How does a nanobody grip a surface that mixes oily side chains, opposite charges and polar backbone? Burying the oily groups pays, but any charge or backbone group stripped of water needs a new partner. Our target, a DUF2188 domain-containing protein from Actinomycetota, poses this problem across strand, loop and helix. All structures and outcomes here are a structural model's predictions, unverified by measurement.

Target: MTAAPNRYVVDVRRDGGWVVAIVDPSGRDASLRACRDETEALTYASTVRQHIFWLSEEKLREYYRLPEPGREA

Starting nanobody: QVQLVESGGGLVQPGGSLRLSCAASGFTGPIEFMAWFRQAPGKEREGVSWLNVGNGATTYVDSVKDRFTISRHNANNTVYLQMNMLKPEDTAIYYCAALELIPLTGSIRYKYYWGQGTQVTVSS

Numbering is sequential along each chain, with no antibody scheme. Mutations are always in the binder, and each round is compared with the parent sequence, the best design so far.

## Round 1

Problem: The starting design has no reliable pose. In CDR3, we change T to R at position 105 and G to Y at position 106. Does the variant hold onto the target as well as before?

Solution: Yes, and far better, the model predicts; this becomes the parent sequence. Y106 pairs backbones with target R14 and rests against target D15, while R105 grazes R14. The two mutations may together settle the loop.

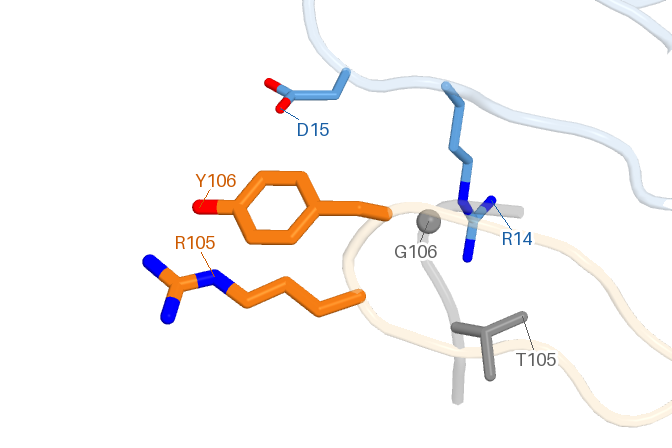
G106Y and T105R near target R14 and D15, the old binder overlaid on the new pose, with old side chains gray, new ones orange and target residues blue. Throughout, dashed lines are the polar contacts of just the one model drawn; some don't hold up in repeat predictions, and the text doesn't count them.

## Round 2

Problem: CDR3's L99 lies against target R49. What's the binding outcome of L to V at position 99, with Y to N at position 106, beside target R14 and D15?

Solution: A large predicted reduction, with no dependable pose. Both side chains shrink, plausibly giving up useful packing.

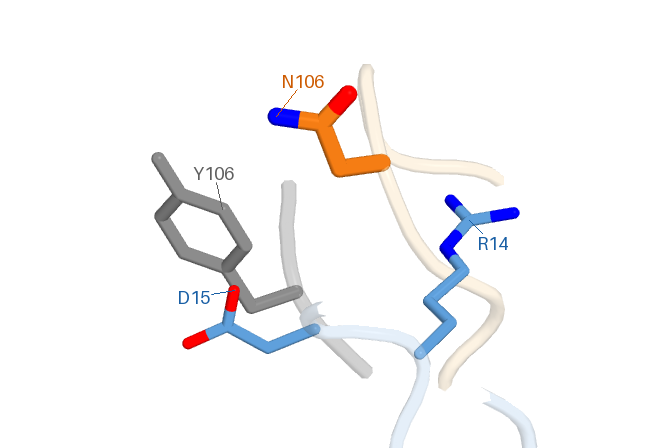
Y106N overlaid on the parent pose, near target R14 and D15.

## Round 3

Problem: CDR1's F33 contacts target Q50 and F53, CDR3's Y112 contacts target A4 and F53, and Y106 meets target D15. How would F to P at position 33, Y to I at 106 and Y to N at 112 change engagement?

Solution: Predicted engagement weakens sharply, and the pose becomes uncertain. Three aromatic rings disappear together, so we cannot blame just one.

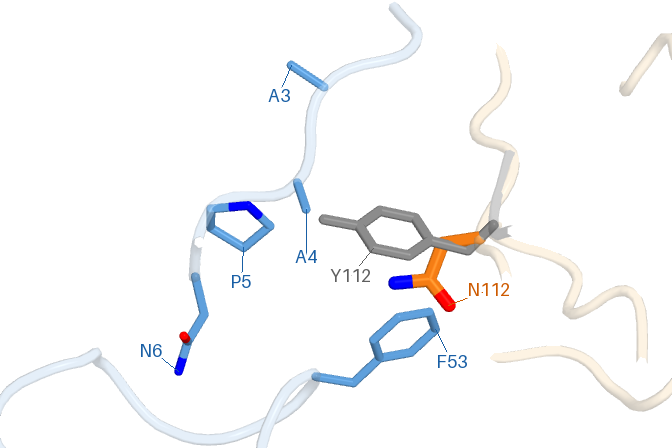
Y112N overlaid on the parent pose, near target A4 and F53.

## Round 4

Problem: CDR3's Y110 covers target V9, V10 and R49, hydrogen-bonding to V10's backbone. Should Y to N at position 110 be avoided, when combined with R to S at 105 and Y to G at 106, both beside target R14?

Solution: Yes, predicted binding drops. N110 and G106 keep their hydrogen bonds, but packing on target V9, V10 and D15 goes. Binder I108 also leaves target V12 and R14, suggesting a looser loop.

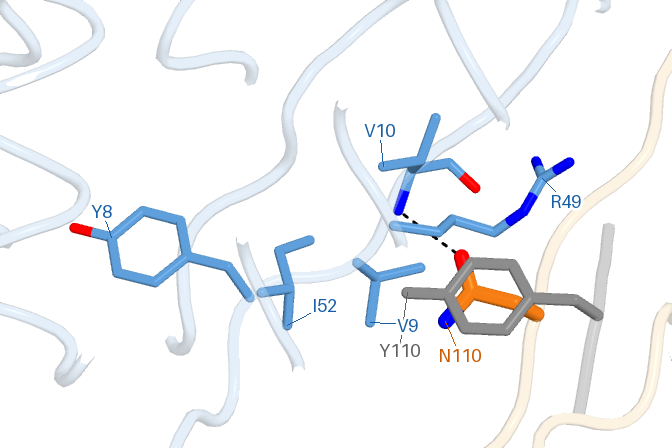
Y110N near target V9, V10 and R49.

## Round 5

Problem: CDR3's I108 pairs backbones with target V12 and packs against V12 and R14. We change I to T at position 108, Y to F at 110 (by target V10) and Y to R at 112 (by target F53). Does the hold survive?

Solution: No, the modelled hold is far weaker. T108 only brushes target V10, F110 loses its hydrogen bond, and R112 bonds to target N6 instead of A4. Lost pairing along the strand is a likely cost.

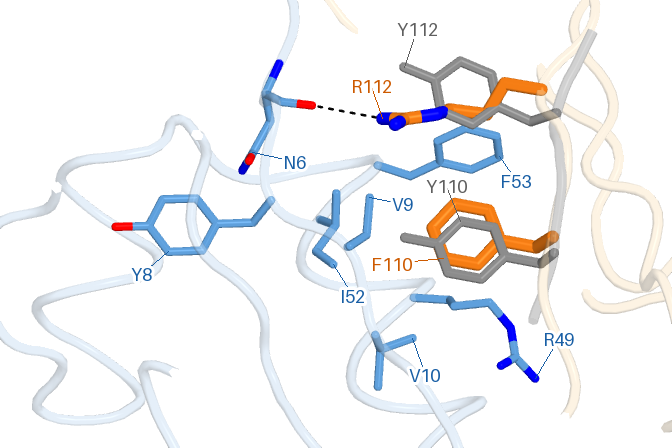
Y110F and Y112R near target N6, V10, R49 and F53.

## Round 6

Problem: We repeat R to S at position 105 and Y to G at 106, beside target R14, now with Y to Q at 110, over target V9, V10 and R49. What's the outcome?

Solution: A reduction in predicted binding. Q110 keeps the hydrogen bond and packs on target V9 and R49, yet the D15 contact goes again. The mutations shared with round 4 are reasonable suspects.

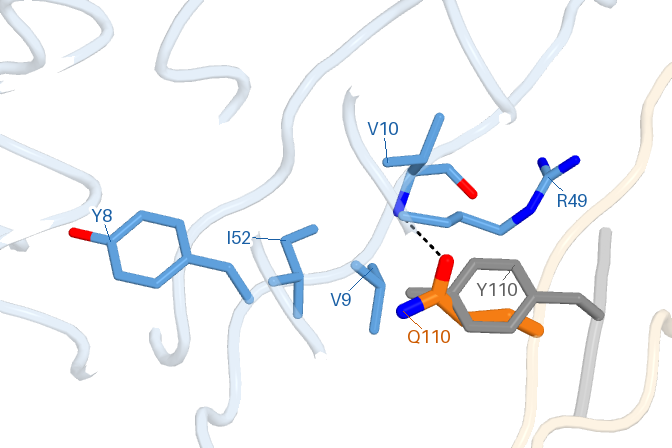
Y110Q near target V9, V10 and R49.

## Round 7

Problem: How would F to H at position 33, against target Q50 and F53, and I to L at 108, against target V12 and R14, change engagement?

Solution: It weakens greatly in the model. H33 trades its packing for a hydrogen bond to target S46, and L108 keeps target V12 but loses R14. One polar contact apparently cannot repay the lost packing.

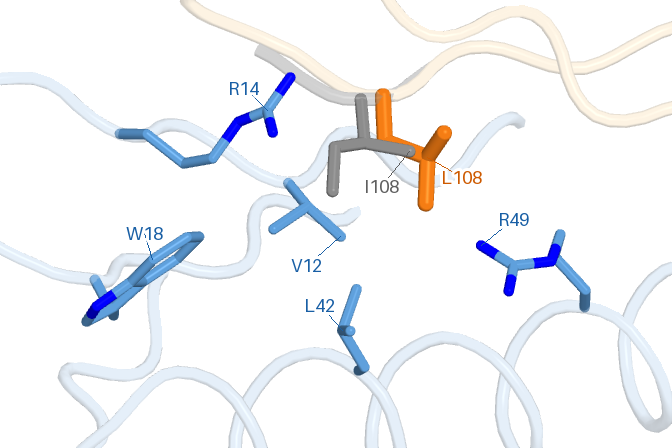
I108L near target V12 and R14.

## Round 8

Problem: Should we avoid I to P at position 108, paired with target V12, together with Y to Q at 112, against target A4 and F53?

Solution: Yes, predicted binding falls steeply, with no trustworthy pose. Proline lacks a backbone NH and may disrupt strand pairing, though the lost ring could also matter.

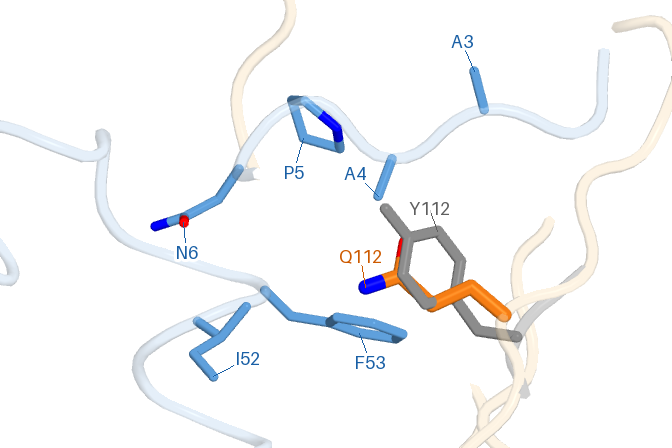
Y112Q overlaid on the parent pose, near target A4 and F53.

## Round 9

Problem: CDR3's R109 forms a salt bridge with target D11. We change R to K at position 109, Y to S at 106 (by target D15) and Y to H at 110 (by target V10). Does the variant hold on as well?

Solution: About as well, by prediction, and the parent sequence stays. K109 keeps the bridge, H110 reproduces tyrosine's contacts, and S106 keeps its backbone pairing. Losing the D15 contact is tolerable in this combination.

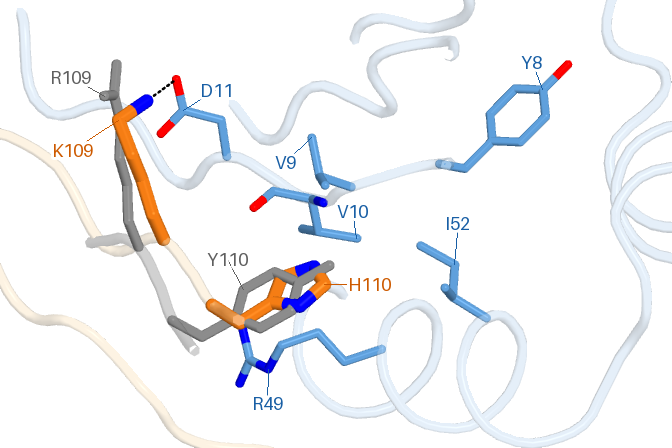
Y110H and R109K near target V9, V10, D11 and R49.

## Round 10

Problem: What's the outcome of I to A at position 108, against target V12 and R14, with Y to Q at 110, against target V9, V10 and R49?

Solution: A large reduction in predicted binding, and no firm pose. Q110 allowed a pose in round 6, so suspicion falls on alanine being too small.

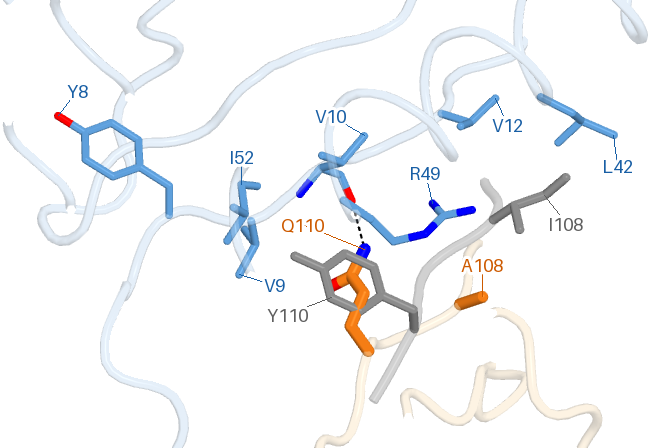
Y110Q and I108A near target V10, V12 and R49.

## Round 11

Problem: In CDR3, L101 grazes target R49, and S107 skims target D11 through R14. How would L to R at position 101 and S to D at 107 change engagement?

Solution: Predicted engagement weakens severely, leaving no credible pose. Repulsion may explain it: R101 could face target R49, and D107 target D11.

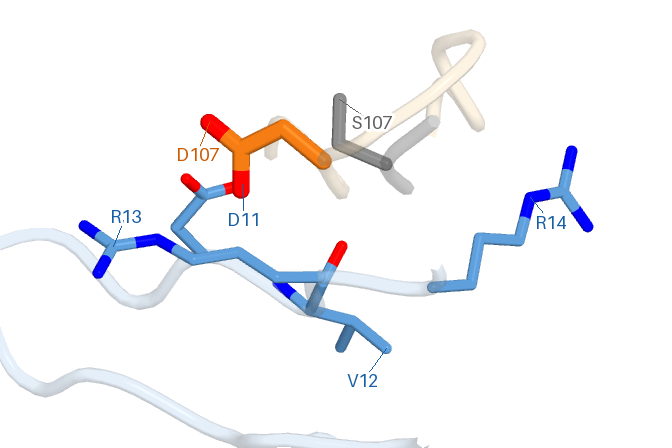
S107D overlaid on the parent pose, near target D11 through R14.

## Round 12

Problem: CDR2's T59 just reaches target W54. Should we avoid T to Q at position 59, with Y to I at both 106 (by target D15) and 110 (by target V10)?

Solution: Yes, predicted binding drops heavily. With no reliable pose to inspect, the cause stays open.

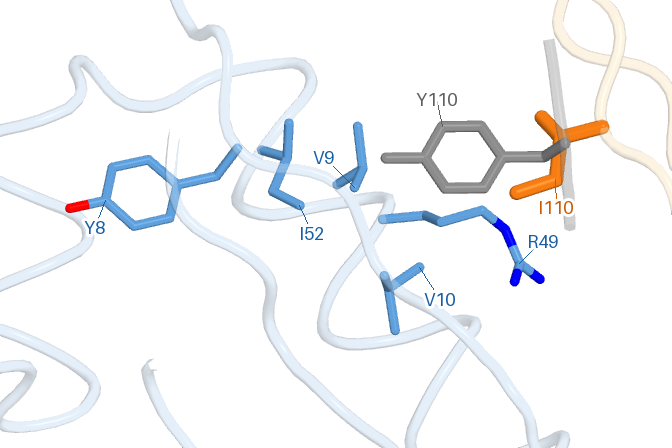
Y110I near target V9, V10 and R49.

## Round 13

Problem: We change S to T at position 107, Y to N at 110 and Y to L at 112, which lie by target V12, V10 and F53 respectively. Is the hold as good?

Solution: No, it is predicted to be weaker. T107 hydrogen-bonds to target V12's backbone, but L112 loses target A4, and binder L104 and Y106 lose their bonds to target R14. Those losses probably outweigh the gain.

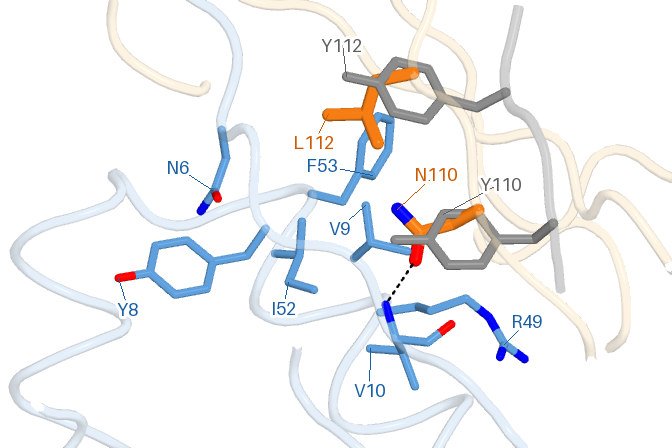
Y110N and Y112L near target V10, R49 and F53.

## Round 14

Problem: CDR3's P103 grazes target R14, and Y110 still covers target V9, V10 and R49. What's the outcome of P to I at position 103 with Y to S at 110?

Solution: A large improvement in predicted binding, giving a new parent sequence. I103 still only grazes, and S110 keeps just the hydrogen bond to target V10. Binder R105 gains a backbone hydrogen bond with target R14, and Y112 reaches target P5. The loop may sit better, but neither mutation can take sole credit.

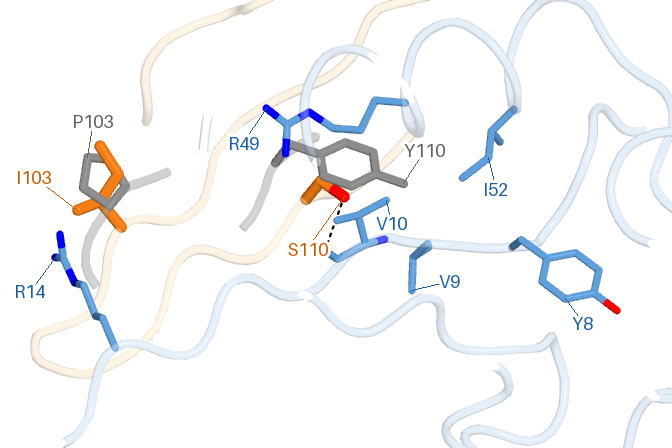
Y110S and P103I near target V10, R14 and R49.

## Round 15

Problem: F33 now rests on target F53, while S107 and R109 only brush the strand around target D11. How would F to Y at position 33, S to R at 107 and R to L at 109 change engagement?

Solution: It strengthens in the model, and all three carry forward. Y33 keeps target F53. R107 forms a salt bridge with target D11, despite the like-charged R13 nearby, and L109 packs on D11. Binder I108 also packs on target V12. Position 107 seems well placed for the positive charge.

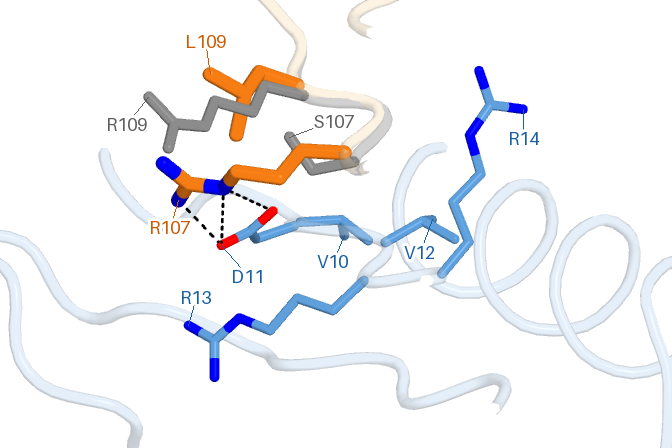
S107R and R109L near target D11, V12 and R13.

## Round 16

Problem: R105 hydrogen-bonds to target R14, and R107 bridges to target D11. Should R to T at position 105 with R to S at 107 be avoided?

Solution: Yes, predicted binding drops. T105 keeps the backbone bond, but S107 barely reaches the strand, making the lost salt bridge the likelier cause.

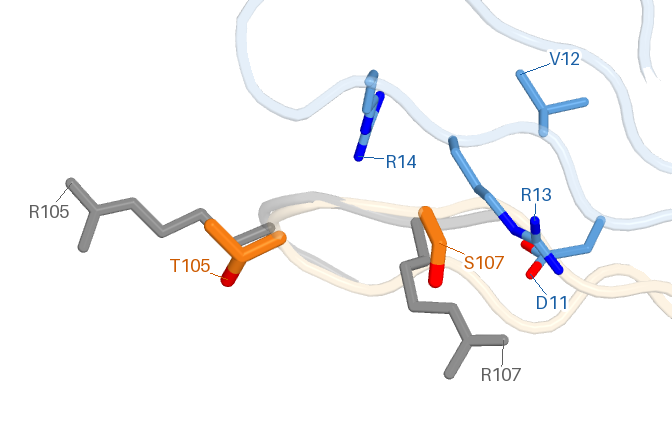
R107S and R105T near target D11, R13 and R14.

## Round 17

Problem: We change Y to F at position 33, against target F53, and Y to G at 106, against target D15. Does the variant hold on as well?

Solution: No, the predicted hold is much weaker. F33 retains its packing and G106 its backbone pairing, but D15 packing goes, and binder L104, R105 and I108 lose contacts with target R14. Glycine's flexibility may loosen this stretch.

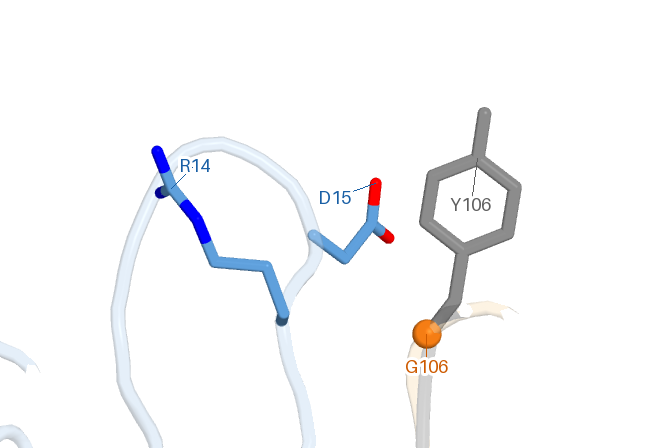
Y106G near target R14 and D15.

## Round 18

Problem: T59 now packs on target W54, and S110 only skims target V9, V10 and R49. What's the outcome of T to Y at position 59 with S to A at 110?

Solution: No meaningful shift in predicted binding, so the parent sequence stays. Y59 keeps target W54, and A110 grazes target R49. Binder Y33 gains contacts while binder W50 loses target F53, which may balance out.

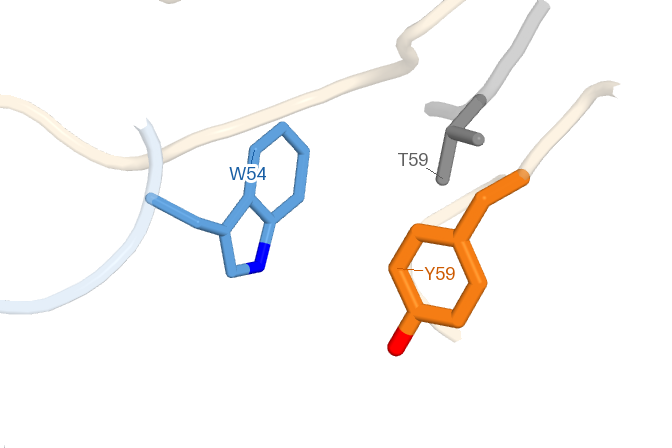
T59Y near target W54.

## Round 19

Problem: CDR1's E32 forms a salt bridge with target R49, which L99 packs against and L101 grazes. How would E to D at position 32, L to F at 99 and L to R at 101 change engagement?

Solution: Predicted engagement weakens drastically, and no dependable pose remains. A shorter acid, a bulkier ring and an added positive charge could each fit poorly around target R49.

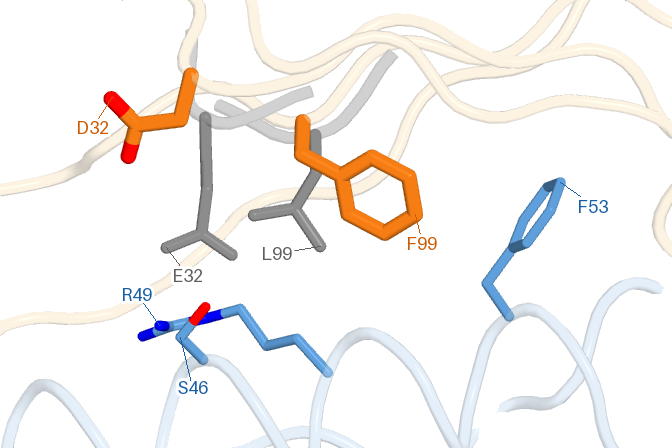
E32D and L99F overlaid on the parent pose, near target S46, R49 and F53.

## What the target wants

The best design comes from round 15 and carries the mutations of rounds 1, 14 and 15. It has a confidently modelled interface and is predicted to bind far better than the start.

Final nanobody: QVQLVESGGGLVQPGGSLRLSCAASGFTGPIEYMAWFRQAPGKEREGVSWLNVGNGATTYVDSVKDRFTISRHNANNTVYLQMNMLKPEDTAIYYCAALELIILRYRILSKYYWGQGTQVTVSS

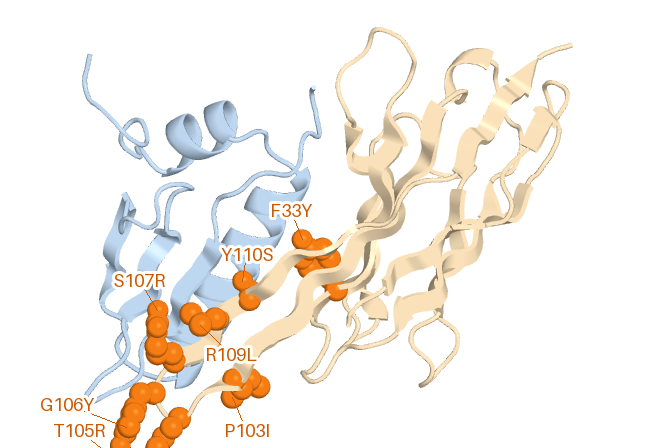
The final complex, target pale blue and binder pale orange, with side chains that differ from the start as orange spheres.

The predictions favor a CDR3 whose backbone, at positions 104 to 108, hydrogen-bonds to target R14 and V12. They favor tyrosine at 106 against target D15, though serine passes in one combination, and isoleucine at 108 against V12 and R14. Target D11 suits arginine at 107, with leucine at 109 alongside. Position 110 can be small.

On the helix, the favored partners for target R49 are binder E32, for charge, and L99, for packing. Target F53 and W54 suit aromatic and nonpolar surface from binder Y33, A35, W50 and T59, while framework R45 and W114 rest on target P5.

The predictions disfavor glycine or isoleucine at 106, replacing I108, removing the tyrosine at 112, histidine or proline at 33, aspartate at 107 and arginine at 101. Each was tried only alongside other mutations, so these cautions remain inferences.